# Antibody substitutions against an RNA-binding S4 domain-containing protein

The target is an RNA-binding S4 domain-containing protein from Bacteroidota: MEFQLNGQEYIQLNDLLKVLSLVGTGGEAKIRILEGEVFLNGEVCQVIRKKLREGDVVQLGEMEILISA

The starting antibody Fv, with heavy (H:) and light (L:) chains each numbered sequentially: VH: EVQLVQSGAEVKKPGASVKVSCKASGYTFTDYLIHWVRQAPGQGLEWIGGIIPNYGLAKYRQKFQGRVTMTADTSTSTVYMELSSLRSEDTAVYYCARSKIEEDEETRPIGLDVWGQGTLVTVSS VL: DVQVTQSPSSLSASVGDRVTITCRSSQSLTNSDGYTFLSWYLHKPGKAPQLLIYEASNRFSGVPDRFSGSGSGTDFTLTISSLQPEDFATYYCMQHRQFPYTFGQGTKVEIK

In silico complex, binder last:
Amino acid sequence: MEFQLNGQEYIQLNDLLKVLSLVGTGGEAKIRILEGEVFLNGEVCQVIRKKLREGDVVQLGEMEILISA
Amino acid sequence: EVQLVQSGAEVKKPGASVKVSCKASGYTFTDYLIHWVRQAPGQGLEWIGGIIPNYGLAKYRQKFQGRVTMTADTSTSTVYMELSSLRSEDTAVYYCARSKIEEDEETRPIGLDVWGQGTLVTVSS
Amino acid sequence: DVQVTQSPSSLSASVGDRVTITCRSSQSLTNSDGYTFLSWYLHKPGKAPQLLIYEASNRFSGVPDRFSGSGSGTDFTLTISSLQPEDFATYYCMQHRQFPYTFGQGTKVEIK
């Protein structure tokens, strides 16, 4: 799966989960991140507003999301 | 002043349950996770689990899964840990402690900066 | 799970001695942003544990200058430059990079 920044410098991790409908609310996004279930570039990421830039790879369960320009 | 104040000592029989409280004050309750750590006599510190107080969601060390429940009451800024099916090896001092939620990339990982005073739980026949 | 192992398990030293305690992690505790998820605690019987060092090397507020930490990745050291009578305690490292959080087994420091 790919997410295009379309001229934006970055997207925050919590916003990415909401935009891709992987969660229903910002509170739900925060929960998933804090539970340690989200990986950024192969590392667990618990930083709620982590800035995701071109080339970053986010994993949640079986889903893998590439951030692109 | 930031404080975590725990409920008093408990004496229980094997097979019973115990519920320990941890009341937070002096800070924004929803900015921190609350963790529970215990020390049995002659042993080291052992992390039991942690809770996101605002959502009431907890993660537990596998060995406690199925026997421990952590809950939060945001209206009183209090977290509870309940341990069931008690055994003699559960005799320990139980501590609550907080850790800062990492809201953004500027939040440093400080660890467990404030601790409760501890609650002795004795499990004996 | 991430394992952390302390060495030694116990030691005896005199007031004024330099004491060194090591902590080794089974996985790197330093993430790609350069943050290190290793903290050191002091614990005396009858009292709550106290945070001494965070991010491997940063002294927590109110901790005396004789306590210092170093290391990154998997290998970490706590140093007490001149042991004082009040430093008789058990010392723990803890990794908090990921759940479950894990402590070392502890190092008991006894003052002769």

All structures and binding changes here are computed predictions, not laboratory measurements.

## The CDR-H3 loop

Q: H:Ile101 rests against target Leu34. Does H:Ile101 to Tyr damage the interface?

A: Yes, predicted binding suffers, and the starting design remains the current lead. The variant cannot be placed reliably on the target. An aromatic ring may be too bulky for this spot.

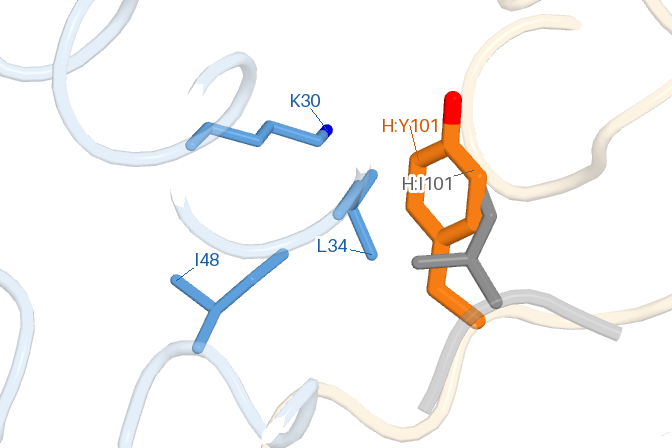
H:Ile101 to Tyr, with the old side chain gray, the new one orange, and target Lys30, Leu34 and Ile48 blue. These views use one predicted model apiece and draw its polar contacts as dashes; the text follows the consensus of the predictions, so the two can differ.

Q: If H:Ile101 to Met goes in instead, at the same contact with target Leu34, is the complex more or less stable?

A: Less stable, by prediction, and again the binding geometry is uncertain. Methionine is also hydrophobic, so isoleucine's branched shape probably matters.

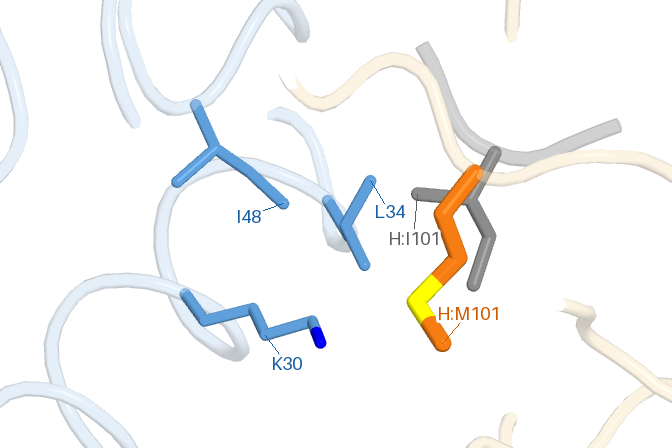
H:Ile101 to Met, near target Lys30, Leu34 and Ile48.

Q: H:Glu103 forms salt bridges with target Lys30 and Arg49, and its backbone hydrogen-bonds to that of Arg49. Does H:Glu103 to Arg improve on the current lead?

A: No, predicted binding declines. No dependable complex emerges, plausibly because arginine brings a positive charge up against two positive residues.

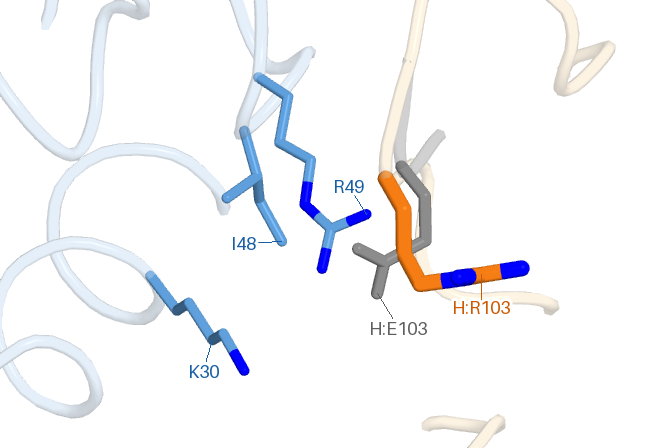
H:Glu103 to Arg, with target Lys30, Ile48 and Arg49.

Q: H:Asp104 only grazes target Val47. Is H:Asp104 to Val likely to harm binding?

A: Yes, it is predicted to be harmful. The variant's placement is uncertain, and so slight an original contact does not explain the loss.

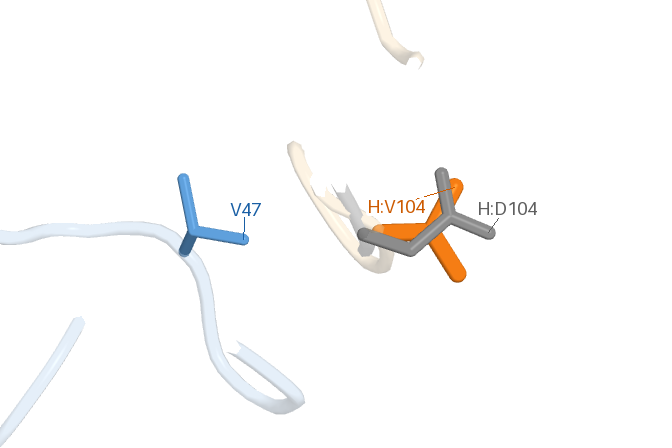
H:Asp104 to Val, beside target Val47.

Q: H:Glu105 lies against target Lys50 and Lys51, with a salt bridge to the first and a hydrogen bond to the second's backbone. Does H:Glu105 to Ile strengthen or weaken the complex?

A: It weakens the modelled complex, leaving no trustworthy arrangement. The likely reason is that isoleucine's side chain can make neither polar interaction.

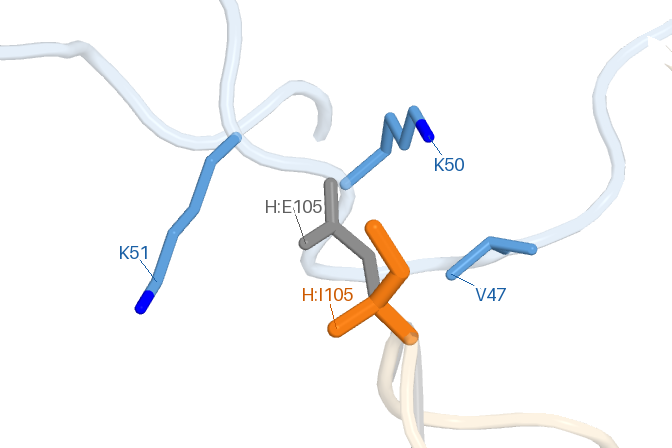
H:Glu105 to Ile, overlaid on the earlier design's pose, with target Val47, Lys50 and Lys51.

Q: Back at the faint contact with target Val47, does H:Asp104 to Ile damage the interface?

A: Yes, binding is expected to suffer, and the new contacts cannot be read reliably. Both valine and isoleucine fall short, so aspartate may support the loop's shape or complement the target's nearby positive charge.

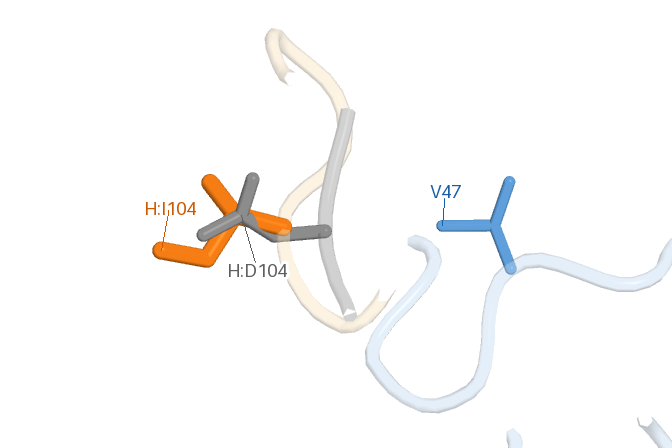
H:Asp104 to Ile, beside target Val47.

Q: If H:Glu103 to Tyr replaces the acid that bridges target Lys30 and Arg49, is the complex more or less stable?

A: Less stable in the prediction, with no well-defined binding mode. A neutral replacement loses ground as the positive one does, suggesting that the negative charge itself is valuable.

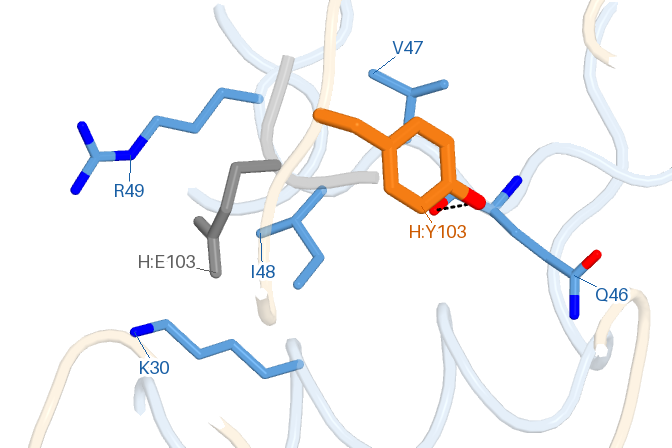
H:Glu103 to Tyr, with target Lys30, Gln46, Val47, Ile48 and Arg49.

Q: H:Glu102 touches target Val47 and shares a backbone-to-backbone hydrogen bond with target Ile48. Compared with the current lead, does H:Glu102 to Leu improve binding?

A: Yes, predicted binding improves, and this design becomes the current lead. Leucine keeps the backbone bond and leans on target Gln46, where a nonpolar side chain may fit more comfortably than a charge.

Contacts on the target helix also shift. H:Leu33 reaches target Leu34, H:Ile52 moves from that residue to target Lys30 and Ile31, and H:Tyr55 and H:Leu57 release target Ile31.

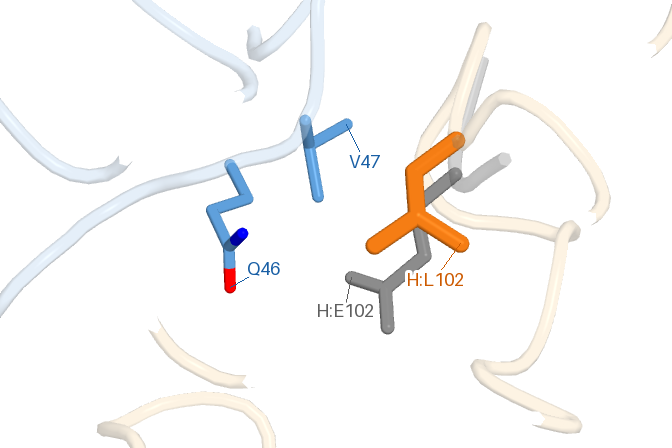
H:Glu102 to Leu, with target Gln46 and Val47.

## CDR-H2 alongside CDR-H3

Q: H:Asn54 makes no consistent contact with the target. Is H:Asn54 to Glu likely to be harmful?

A: No, it is predicted to help, and it joins H:Leu102 in the current lead. The glutamate forms a salt bridge with target Lys30, probably because it has the reach and charge that asparagine lacks. H:Leu57 also regains target Ile31, and L:Ser32 hydrogen-bonds to target Glu43.

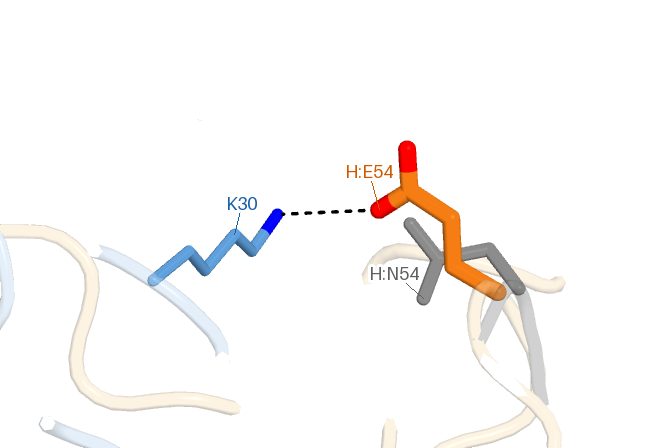
H:Asn54 to Glu near target Lys30, with the old binder overlaid on the new pose.

Q: In the current lead, H:Leu102 sits against target Val47 and retains its backbone bond to target Ile48. Does H:Leu102 to Lys strengthen or weaken the complex?

A: It weakens the predicted complex. Lysine keeps both interactions and also touches target Gln46, so lost contacts are not the explanation. Partly burying a charge may be the cost.

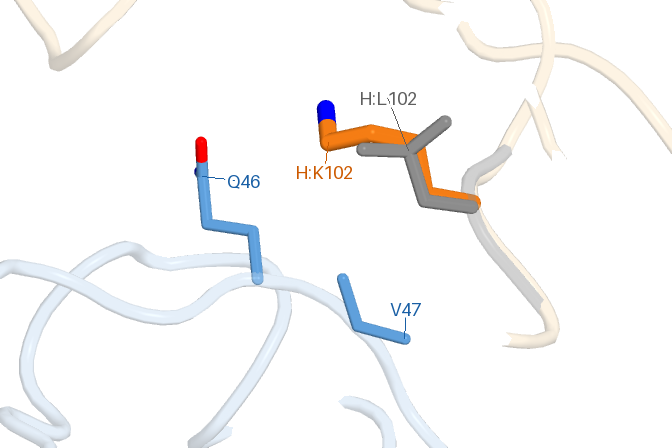
H:Leu102 to Lys, with target Gln46 and Val47.

Q: H:Glu105 still engages target Lys50 and Lys51. Does H:Glu105 to Trp damage the interface?

A: Yes, computed binding suffers. Tryptophan gives up both lysines and merely brushes target Val47. L:Asn31 gains a hydrogen bond to target Gln46, but H:Leu57 loses target Ile31 and L:Ser32 loses a bond to target Glu43. As with isoleucine, a hydrophobic side chain seems a poor exchange for the acid.

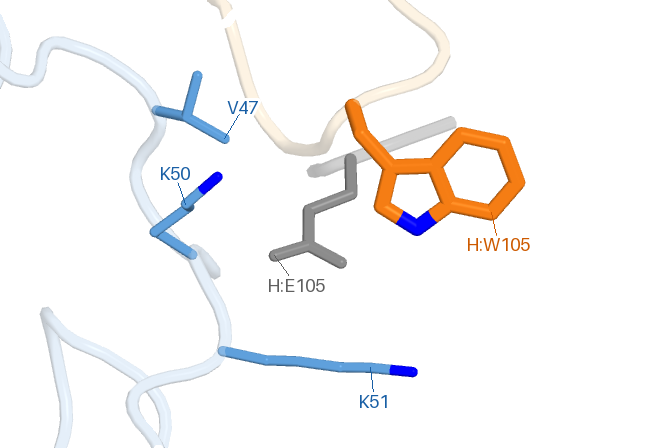
H:Glu105 to Trp, with target Val47, Lys50 and Lys51.

Q: If H:Leu102 to Glu restores the starting residue at the contact with target Val47 and Ile48, is the complex more or less stable?

A: Less stable, as modelled. Glutamate has the same partners as leucine, so the difference may lie in placing a charge against the nonpolar target Val47.

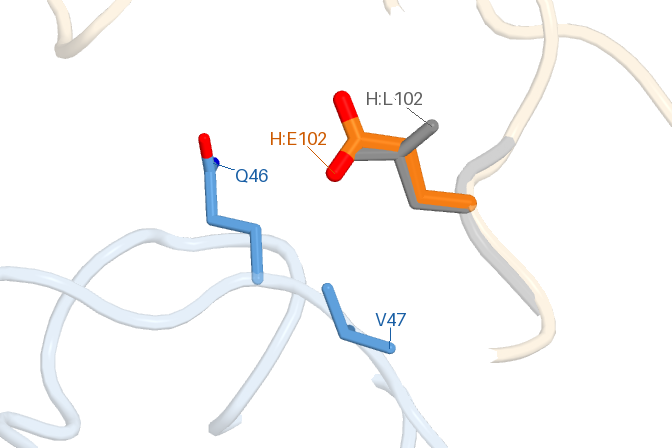
H:Leu102 to Glu, with target Gln46 and Val47.

Q: H:Ile52 contacts target Leu34 in the current lead. Does H:Ile52 to Trp improve binding?

A: No, predicted binding declines. Tryptophan spreads across target Lys30, Ile31 and Leu34, yet broader contact need not mean a better fit. The large ring may crowd the helix.

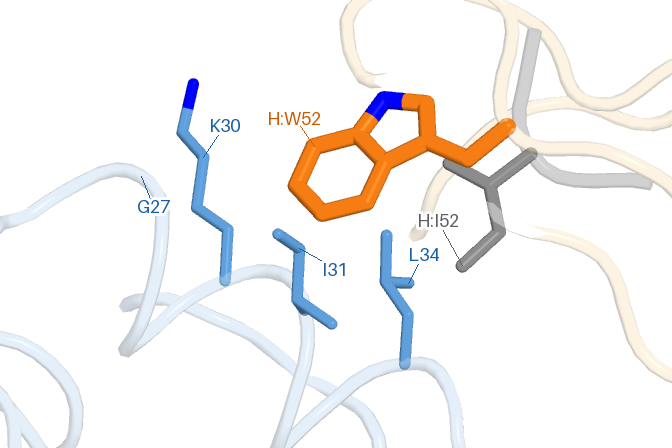
H:Ile52 to Trp, with target Gly27, Lys30, Ile31 and Leu34.

Q: H:Leu102 remains against target Val47, backbone-bonded to target Ile48. Is H:Leu102 to Asp likely to be harmful?

A: Yes, and the predicted loss is large, with no reliable placement on the target. Every charged residue tried here trails leucine. Aspartate may be especially costly because it holds its charge near the backbone pairing and offers little nonpolar surface.

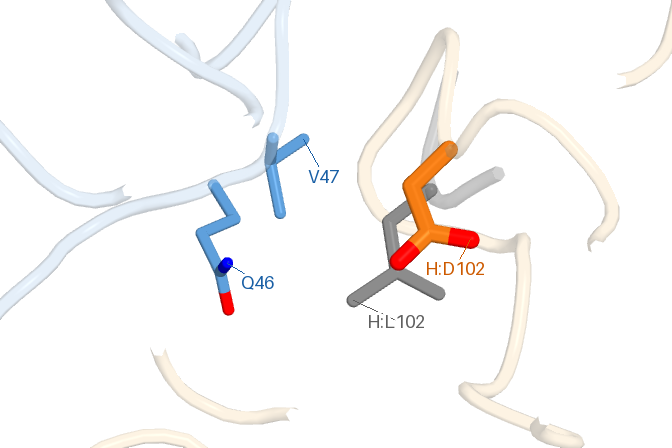
H:Leu102 to Asp, with target Gln46 and Val47.

## CDR-L3 and the contacts on the target helix

Q: L:Arg97 forms a salt bridge with target Glu43 in the starting design, but only skims target Glu43 and Gln46 in the current lead. Does L:Arg97 to Asn strengthen or weaken the complex?

A: It greatly strengthens the predicted complex and is carried forward. Asparagine settles against target Val44, and its backbone hydrogen-bonds to target Gln46. Neighboring L:Gln98 also reaches target Val44 and bonds to the backbone of target Gly36.

The shorter side chain may let the loop sit closer, outweighing the loss of H:Leu57's contact with target Ile31 and of a bond from L:Ser32 to target Glu43.

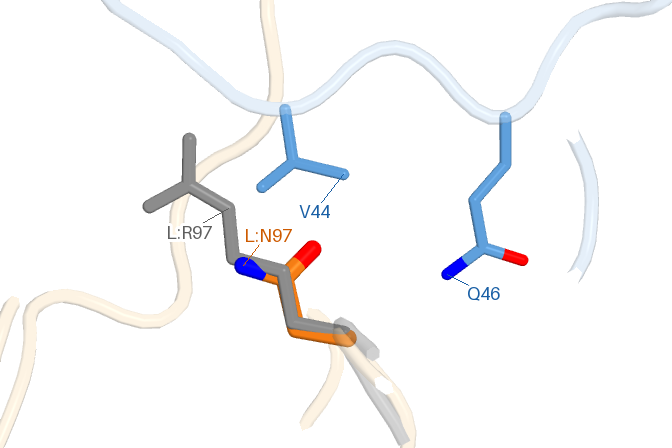
L:Arg97 to Asn near target Val44 and Gln46, with the old binder overlaid on the new pose.

Q: H:Leu57 now rests on target Gly27. Does H:Leu57 to Ser damage the interface?

A: No, it benefits predicted binding, and this design becomes the current lead. Serine touches target Ile31 and hydrogen-bonds to target Glu35, which suggests that a small hydroxyl side chain suits this partly polar helix face.

Elsewhere, H:Ile52 trades target Lys30 for Glu35, H:Tyr55 regains target Ile31, and H:Asp104 meets target Arg49. H:Leu33 parts from target Leu34, and H:Lys59 from target Ile31.

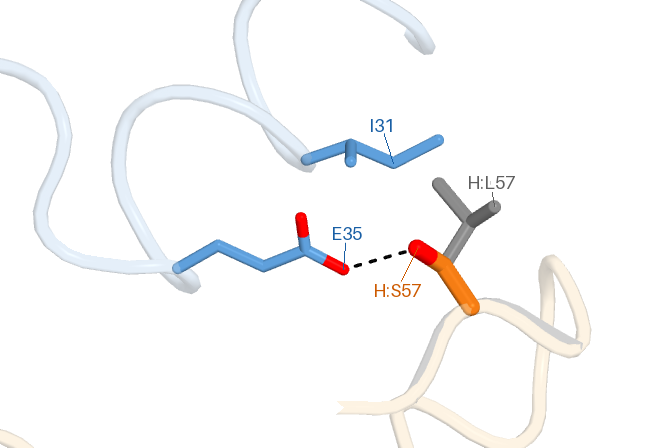
H:Leu57 to Ser near target Ile31 and Glu35, with the old binder overlaid on the new pose.

Q: H:Ile101 still lies against target Leu34. If H:Ile101 to Leu goes in, is the complex more or less stable?

A: Far less stable, by prediction, so isoleucine stays. Leucine also touches target Leu34, and the contacts do not explain the drop. Taken with tyrosine and methionine, it hints that branching next to the backbone matters here.

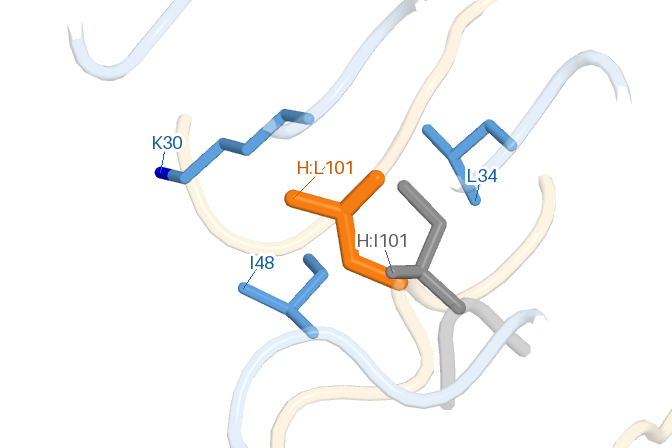
H:Ile101 to Leu, near target Lys30, Leu34 and Ile48.

## The whole interface

The best design combines H:Glu102 to Leu, H:Asn54 to Glu, L:Arg97 to Asn and H:Leu57 to Ser. Its interface is modelled with confidence, and its predicted binding is far better than the starting design's.

Its sequence: VH: EVQLVQSGAEVKKPGASVKVSCKASGYTFTDYLIHWVRQAPGQGLEWIGGIIPEYGSAKYRQKFQGRVTMTADTSTSTVYMELSSLRSEDTAVYYCARSKILEDEETRPIGLDVWGQGTLVTVSS VL: DVQVTQSPSSLSASVGDRVTITCRSSQSLTNSDGYTFLSWYLHKPGKAPQLLIYEASNRFSGVPDRFSGSGSGTDFTLTISSLQPEDFATYYCMQHNQFPYTFGQGTKVEIK

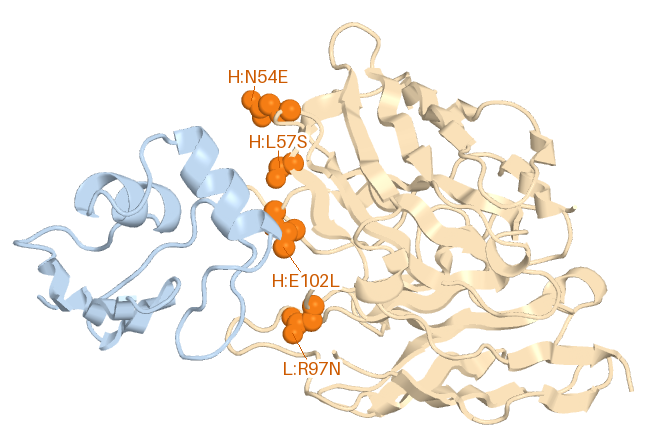
The final complex, with the target pale blue, the binder pale orange and the side chains that differ from the start as orange spheres.

The predictions favor acids facing the target's basic residues. H:Glu54 pairs with target Lys30, H:Glu103 with target Lys30 and Arg49, H:Asp104 with target Arg49, and both H:Glu105 and L:Asp33 with target Lys50. CDR-H3 also pairs its backbone with target Ile48 and Arg49, while a nonpolar leucine at H:102 covers target Gln46 and Val47.

On the target helix, they favor isoleucines at H:52 and H:101 against Leu34, with H:Tyr55 alongside, and a small hydrogen-bond donor at H:57 for target Glu35. Near target Gln46, they prefer a compact, neutral asparagine at L:97 to arginine.

They argue against removing the acids at H:103 to H:105, placing a charge at H:102, or putting a bulky ring at H:52 or H:101. At H:101, even conservative hydrophobic substitutions are predicted to weaken binding.